# Changes to an antibody Fv modelled against a phosphocarrier protein

The target was a phosphocarrier protein from *Salisediminibacterium halotolerans*. Its site joined a largely nonpolar helix to neighbouring strands and loops bearing charged residues. Structures and binding changes alike came from computational modelling, not measurement.

Target sequence: MQLTVKTPIFGDNATKITEVAGKYPGKVLVKKDHWVVEAKSLLGLLALALQPGDTVEVELEGDVDNKVVDELVETGLFA

Starting Fv: VH: DVQLQESGPSLVKPSQTLSLTCSVTGDSINILAWSWIRKFPGNRLEYMGFVLYDGSAIYNPSLKSRISITRDTSKNQYYLDLNSVTTEDTATYYCANLLVDYWGQGTLVTVSA VL: DIVLTQSPATLSVTPGNSVSLSCRASQSISDVLHWYQQKSHESPRLLIKYASELMSGIPSRFSGSGSGTDFTLSINSVETEDFGMYFCQQSYGLLATFGGGTKLEIK

Predicted starting complex, target first:
């Protein structure tokens, strides 16, 4: 699933993402170029340096509901 | 591939400032955050902090009053300044990006009178 | 701080035997736990990320398991090149922390 970043991802914004992903025991992988980060990792999200207009691919592994993608969009941080 | 090289003094006197440079080369270096990590005698590793693409930095609270991590994007260099050092700051210092497992070779810094 | 406690501190093994290394977190860190190897005079090398994902180029005799607070690195049929230090590291929190390490040495 491809998402576009709407807002710079750092600080409280990054915490919103880790909270959404943290609801699920499975992996929520955020991919930018050749970089792959688990969305539960605050350090990893900050290291991706996501900016408005960046595109990311979200990949789900294991016990995680597909609605997590909609929940990420509902944060207002992605479209 | 990304390559990292630490440079700086190998000997620093107590109460002085330890200053190190990390030179970064390779693809996609401007979109990653860069860290400083040190390994004490006895093999304990400590994550000191990192600097983001916009120049803001996040520090280990135990070092916050003494540490500065900065970036010069025109040179692709990252810097560590650690003030008021003591012999307890003797360690091998690494620059690294843990996201992609890129580490410098490490540089031993000894703090001694 | 998220404290990672590694055990044992030293593990002596005859090549060909299998071993397990333990890492325990002071609070749940989900699966955001990574394993590094560091040989003498070398920089650390990432073996396993996110508890169980083997990095490219790492021999399949290495494996990782665990979630929450208890994590294990397993080495099946230890080879002489495997001796060295092993560290766990978490990136669940804003600031990464490392375990104290396990030294794997020849018996």
């Amino acid at each position: 699933m491809q998402l576009t970043v709407k807002t710079p991802i750092f600080g409280d914004n990054a915490t919103k993402i880790t909270e959404v992903a943290g609801k699920y025991p499975g992996k929520v992988l955020v991919k930018k170029d050749h970089w792959v980060v688990e969305a539960k990792s605050l350090l990893g999200l900050l290291a991706l340096a996501l900016q408005p207009g960046d595109t990311v691919e979200v990949e789900l592994e294991g016990d995680v509901d597909n609605k997590v993608v909609d929940e990420l969009v509902e944060t207002g941080l992605f479209a | 591939d990304v390559q990292l090289q630490e440079s700086g003094p190998s000997l620093v006197k107590p109460s002085q400032t330890l200053s190190l440079t990390c030179s970064v080369t390779g693809d996609s270096i401007n979109i990653l955050a860069w860290s400083w990590i040190r390994k004490f005698p006895g093999n304990r590793l400590e994550y000191m902090g990192f600097v983001l693409y916009d120049g803001s930095a996040i520090y280990n609270p135990s070092l916050k009053s003494r540490i500065s991590i900065t970036r010069d994007t025109s040179k692709n260099q990252y810097y560590l300044d650690l003030n008021s050092v003591t012999t307890e700051d003797t360690a091998t210092y690494y620059c690294a990006n843990l996201l992609v497992d890129y580490w410098g070779q490490g540089t031993l810094v000894t703090v001694s009178a | 701080d998220i404290v990672l406690t590694q055990s044992p501190a030293t593990l002596s093994v005859t090549p060909g035997n299998s071993v397990s290394l333990s890492c325990r977190a002071s609070q749940s860190i989900s699966d955001v736990l990574h394993w590094y190897q560091q040989k003498s005079h070398e920089s650390p090398r990432l073996l396993i990320k996110y508890a169980s994902e083997l990095m490219s180029g790492i021999p399949s005799r290495f494996s990782g398991s665990g979630s929450g607070t208890d994590f294990t690195l397993s080495i099946n049929s230890v080879e002489t090149e495997d001796f060295g230090m092993y560290f766990c590291q978490q990136s669940y929190g804003l600031l990464a922390t490392f375990g104290g390490g396990t030294k794997l040495e020849i018996k």

Binder residues are marked HC (heavy chain) or LC (light chain) and numbered sequentially along each chain; unmarked residues belong to the target. Each round was compared with the reference, the best design up to that point.

## Round 1. LC Ser52Asp

LC Ser52Asp yielded a binder predicted to grip the target more firmly than the starting design. The CDR-L2 serine had only grazed Lys27, whereas aspartate formed a salt bridge with it, the likely source of the gain. This variant became the reference.

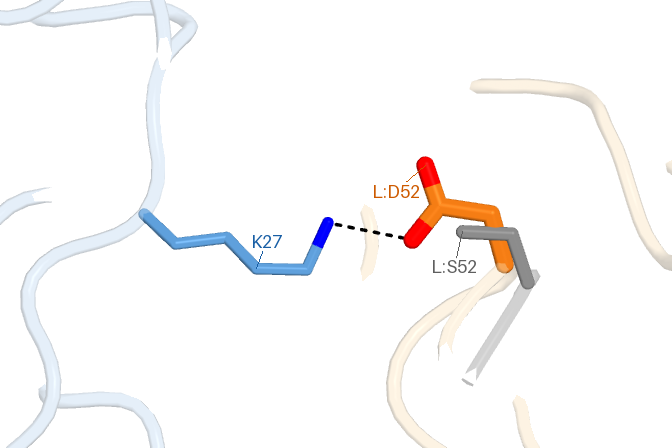
LC Ser52Asp beside Lys27, with the old side chain gray, the new one orange and target residues blue. Here and below, any dashes link polar atoms that lie close in one sampled model; the text follows the consensus of the predictions, so the two can differ.

## Round 2. LC Ser91Tyr

With LC Ser91Tyr, the modelled hold loosened. In CDR-L3, tyrosine kept the backbone hydrogen bond to Ser41 and the packing on Leu43, but lost serine's side-chain bond to Ser41. Heavy-chain contacts also shifted, suggesting that the ring was awkward to accommodate. Serine was retained.

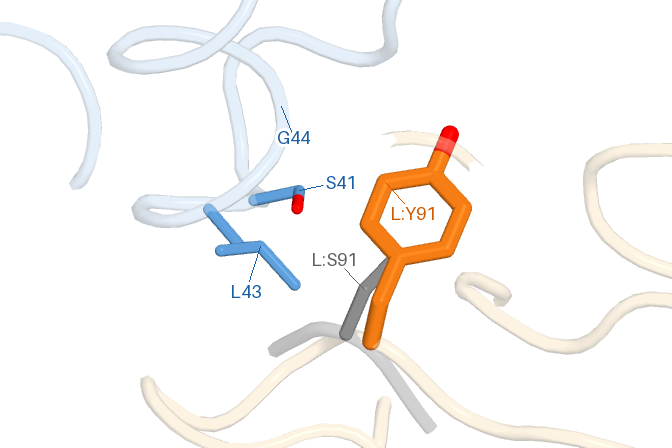
LC Ser91Tyr with Ser41, Leu43 and Gly44.

## Round 3. HC Leu99Lys

HC Leu99Lys was predicted to be severely detrimental and was discarded. The CDR-H3 leucine had rested against Val37 and Ala47, while the variant could not be placed reliably. Burying a charge against this nonpolar surface was probably costly.

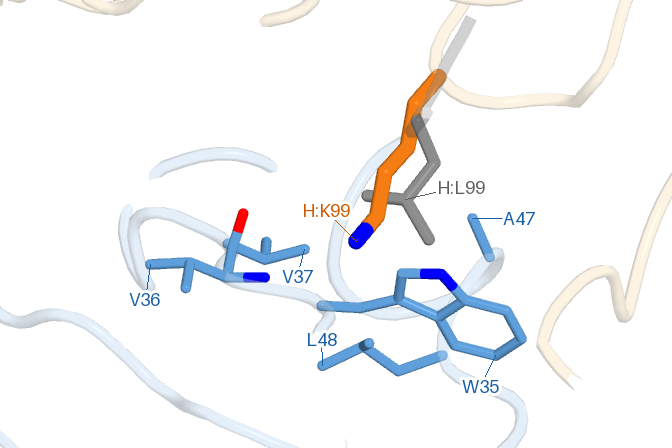
HC Leu99Lys laid onto the reference pose, near Trp35, Val37 and Ala47.

## Round 4. HC Asn30Asp

Once HC Asn30Asp was made, the predicted interaction remained much as in the reference. The CDR-H1 asparagine had no persistent target contact. Aspartate touched Trp35, and LC Glu53 gained a salt bridge to Lys27, without evident net benefit. The change was not kept.

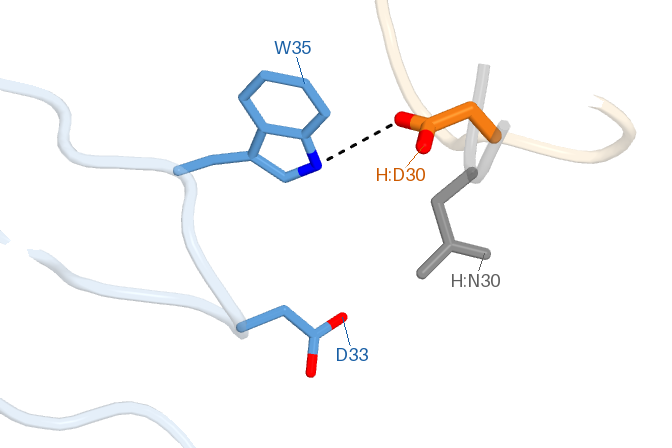
HC Asn30Asp with Asp33 and Trp35.

## Round 5. HC Tyr53Phe

HC Tyr53Phe was essentially neutral for computed binding. Phenylalanine preserved the CDR-H2 packing on Ala49 and Gln51 but gave up the hydrogen bond to Gln51, so the hydroxyl appeared dispensable. The reference stood.

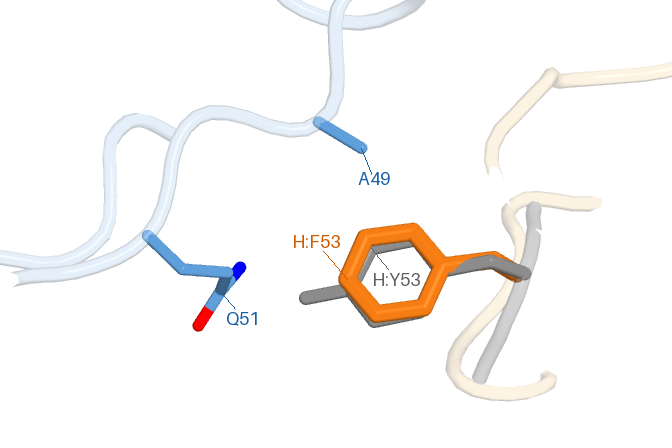
HC Tyr53Phe with Ala49 and Gln51.

## Round 6. HC Leu99Met

HC Leu99Met gave a binder expected to grip about as firmly as the reference. Methionine kept Ala47 and exchanged Val37 for Gly44, while HC Leu98 settled against Leu43 and Ala47. A flexible hydrophobic side chain apparently served where lysine had not, but it was not adopted.

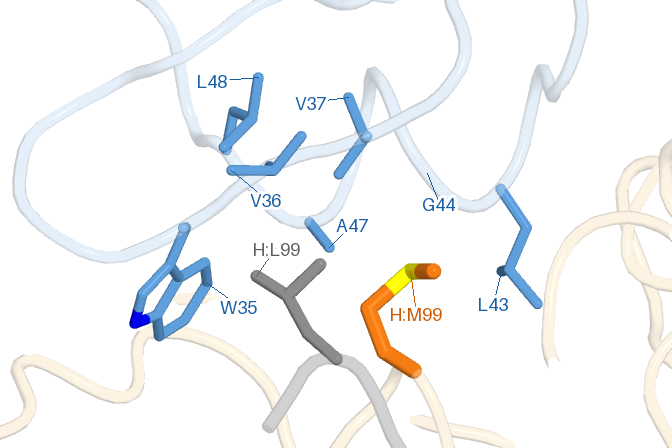
HC Leu99Met with Val37, Gly44 and Ala47.

## Round 7. LC Tyr50Arg

With LC Tyr50Arg, the predicted hold slackened. The CDR-L2 tyrosine had lain against Val37 and Glu38, hydrogen-bonding to the Glu38 backbone and making a backbone bond with Lys27. Arginine contacted Val36 and its backbone instead, forming no salt bridge with Glu38, and heavy-chain contacts rearranged. The ring seemed better suited to this strand and was retained.

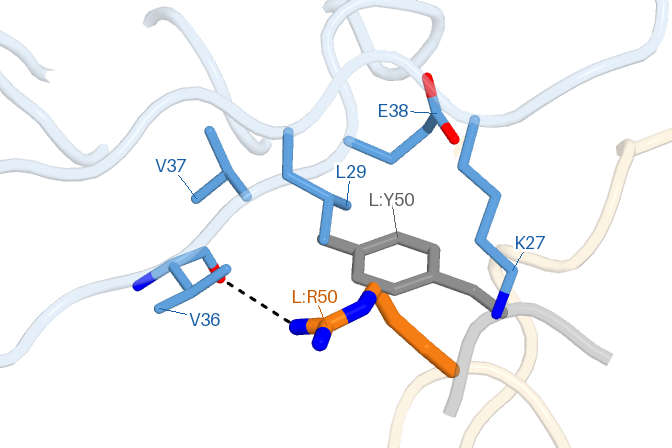
LC Tyr50Arg with Lys27, Val36, Val37 and Glu38.

## Round 8. LC Ser91Arg

The model judged LC Ser91Arg strongly detrimental, and it was rejected. No dependable binding geometry emerged. A long, charged side chain presumably fitted poorly where serine had nestled against Ser41 and Leu43.

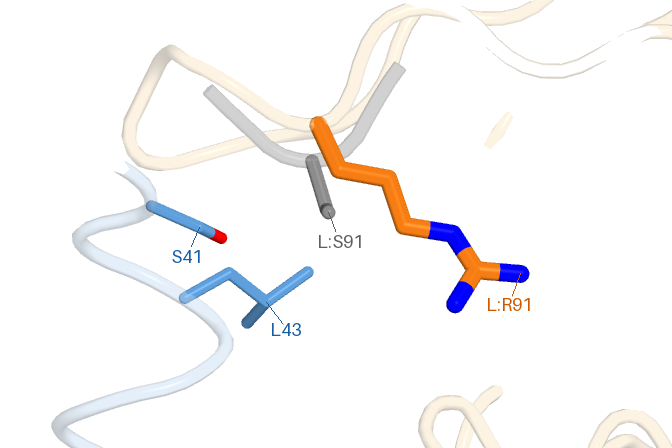
LC Ser91Arg with Ser41 and Leu43.

## Round 9. LC Leu94Asp

After LC Leu94Asp, the computed interaction was largely preserved. Aspartate contacted Leu42 as leucine had, and LC Glu53 paired with Lys27. This CDR-L3 position thus seemed not to require a hydrophobic residue. The reference was unchanged.

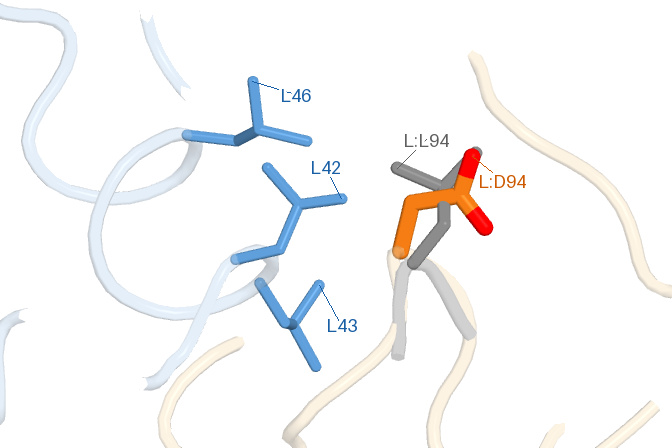
LC Leu94Asp with Leu42, Leu43 and Leu46.

## Round 10. LC Leu94Phe

LC Leu94Phe was predicted to destabilize binding and was set aside. Phenylalanine reached Leu46 as well as Leu42, HC Ile31 met Trp35, and LC Glu53 again paired with Lys27. These added contacts did not explain the loss.

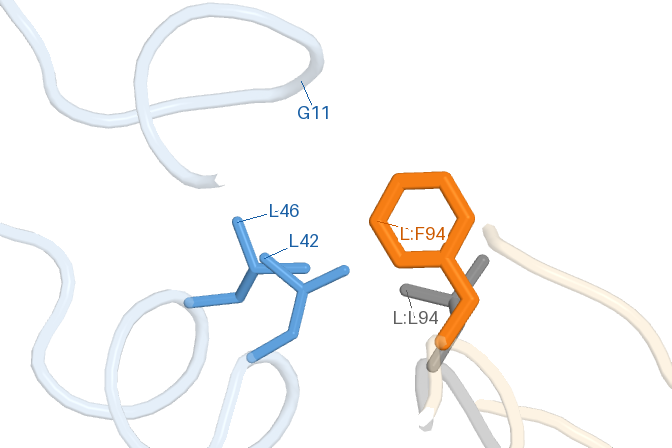
LC Leu94Phe with Gly11, Leu42 and Leu46.

## Round 11. LC Ser91Gly

LC Ser91Gly produced a binder predicted to grip less firmly, and serine again stayed. The variant's placement was uncertain. Since removing the side chain hurt, as enlarging it had, serine probably supplied both the right size and a useful hydroxyl for Ser41.

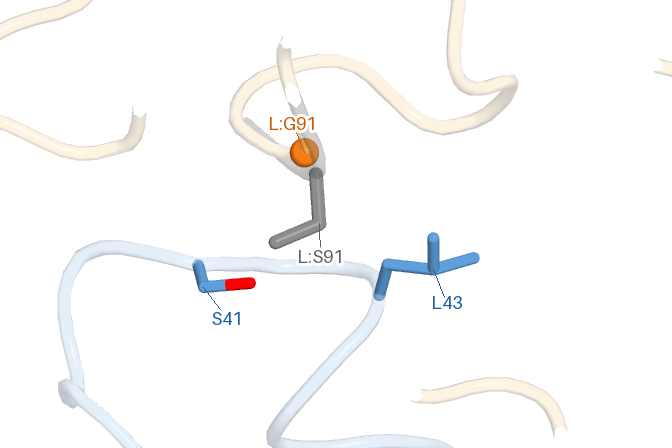
LC Ser91Gly with Ser41 and Leu43.

## Round 12. HC Ala33Gln/HC Tyr53Trp/LC Leu94Glu

With HC Ala33Gln/HC Tyr53Trp/LC Leu94Glu, the modelled hold tightened greatly, giving a new reference. In CDR-H1, glutamine replaced alanine's packing on Ala47 with hydrogen bonds to the backbone of Leu46 and Ala47. Tryptophan lost the Gln51 hydrogen bond but kept the packing on Ala49 and Gln51, and its larger ring extended to Pro8 and Phe10. Glutamate remained against Leu42.

Elsewhere, HC Phe50 and HC Leu98 gained helix contacts, HC Leu32 and HC Val100 left Trp35, and LC Tyr50 lost its bond to Lys27. Backbone recognition and broader nonpolar packing were both plausible contributors, but no single change could be credited.

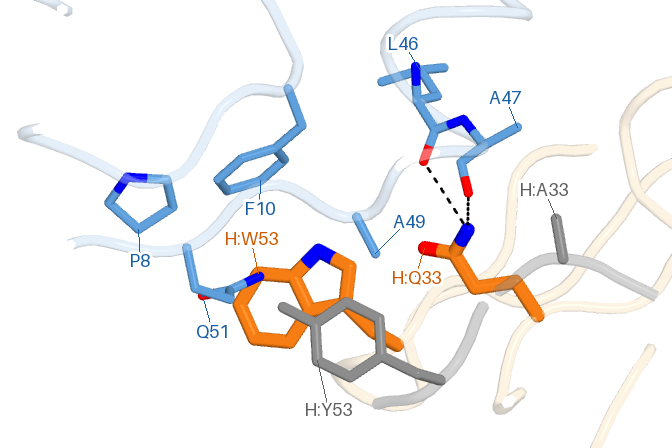
HC Tyr53Trp and HC Ala33Gln with Pro8, Phe10, Leu46, Ala47 and Gln51.

## Round 13. HC Leu52Lys/HC Leu98Asn/HC Leu99Ala

HC Leu52Lys/HC Leu98Asn/HC Leu99Ala was computed to be highly detrimental and was dropped. HC Leu52 had merely brushed Leu46, but the CDR-H3 leucines had together covered Leu43, Gly44, Leu46 and Ala47. The variant had no trustworthy pose. Lost hydrophobic cover was a likely cause, although the changes were not separated.

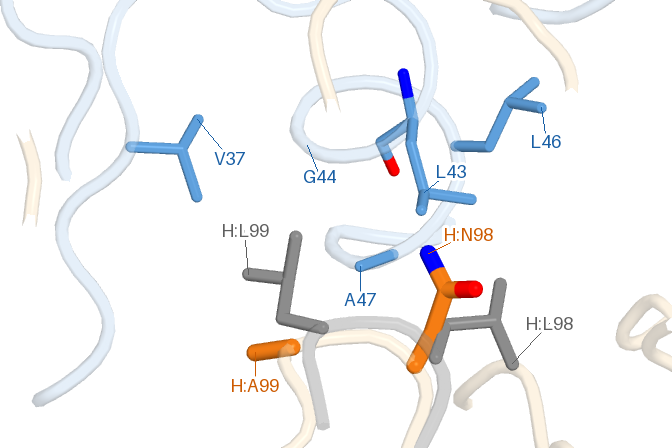
HC Leu99Ala and HC Leu98Asn laid onto the reference pose, near Leu43, Gly44, Leu46 and Ala47.

## Round 14. LC Gly93Ser

Once LC Gly93Ser was made, the predicted interaction stayed near that of the reference. Serine lost glycine's backbone hydrogen bond with Leu43 and only skimmed Leu42 and Leu43. HC Leu99 shifted toward Trp35, while LC Asp31 met Glu38 and LC Tyr50 regained its Lys27 bond, perhaps in compensation. Glycine was kept.

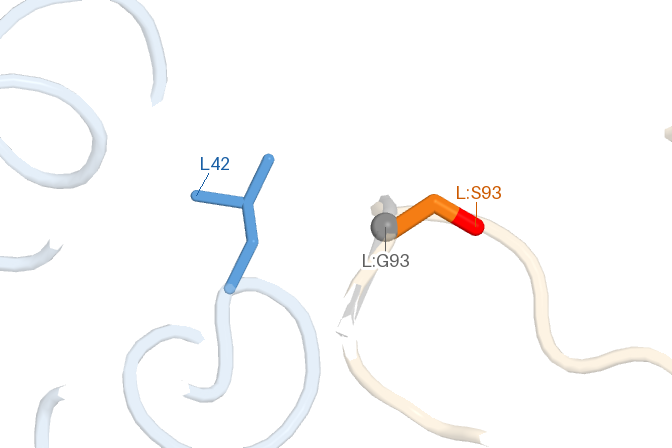
LC Gly93Ser beside Leu42.

## Round 15. HC Leu99Ile

HC Leu99Ile was about neutral for modelled binding and was not carried forward. Isoleucine touched Leu43, Gly44 and Ala47 more lightly than leucine had. As with methionine, hydrophobic character seemed to matter more than exact shape.

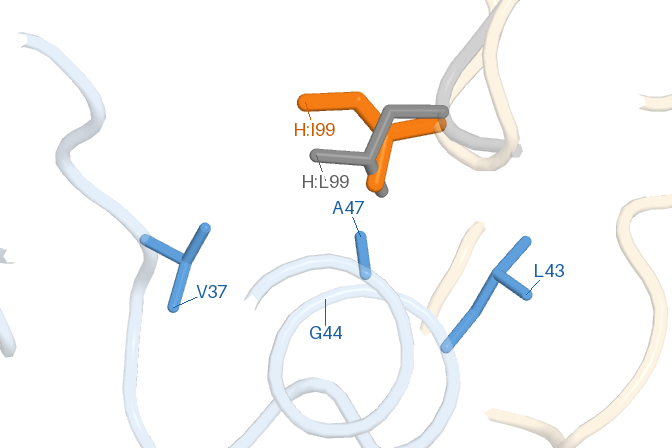
HC Leu99Ile with Val37, Leu43, Gly44 and Ala47.

## Round 16. LC Asp31Tyr

LC Asp31Tyr yielded a binder predicted to grip more firmly, and it became the reference. The CDR-L1 aspartate had formed a salt bridge with Lys27 but lay near the like-charged Glu38. Tyrosine packed against both and hydrogen-bonded to Glu38. Relieved repulsion and the new contacts probably outweighed the losses, which included the Lys27 salt bridges of both LC Asp31 and LC Asp52.

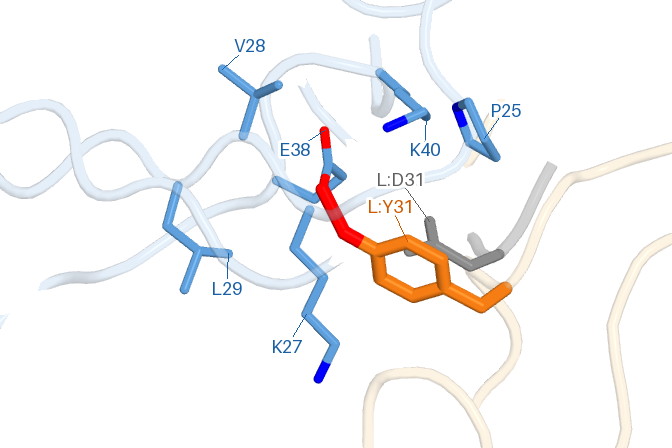
LC Asp31Tyr with Lys27, Leu29, Glu38 and Lys40.

## The final design and what the target favored

The best design combined HC Ala33Gln/HC Tyr53Trp with LC Asp31Tyr/LC Ser52Asp/LC Leu94Glu. Its interface was confidently modelled and its predicted binding far exceeded that of the start.

Final Fv: VH: DVQLQESGPSLVKPSQTLSLTCSVTGDSINILQWSWIRKFPGNRLEYMGFVLWDGSAIYNPSLKSRISITRDTSKNQYYLDLNSVTTEDTATYYCANLLVDYWGQGTLVTVSA VL: DIVLTQSPATLSVTPGNSVSLSCRASQSISYVLHWYQQKSHESPRLLIKYADELMSGIPSRFSGSGSGTDFTLSINSVETEDFGMYFCQQSYGELATFGGGTKLEIK

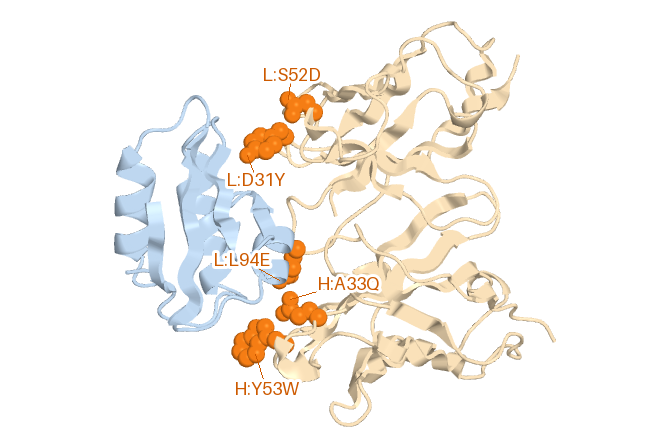
The final complex, with the target pale blue, the binder pale orange and side chains differing from the start as orange spheres.

The predictions favored hydrophobic cover of the helix from Leu43 to Ala47, supplied by HC Phe50, HC Leu98 and HC Leu99, the last replaceable by methionine or isoleucine. Alongside it, HC Trp53 spanned Pro8, Phe10, Ala49 and Gln51, and HC Gln33 bonded to the Leu46 backbone, though their benefit was seen only in combination with LC Glu94.

On the light chain, they favored a small hydroxyl-bearing residue at LC 91 facing Ser41, tyrosines at LC 31 and LC 50 along Glu38, and an acidic CDR-L2 partner for Lys27, a role finally held by LC Glu53. LC 94 tolerated an acidic side chain. The features to avoid were lysine at HC 99, wholesale loss of the heavy-chain leucines over the helix, bulk or glycine at LC 91, arginine at LC 50, phenylalanine at LC 94 and, probably, negative charge beside Glu38.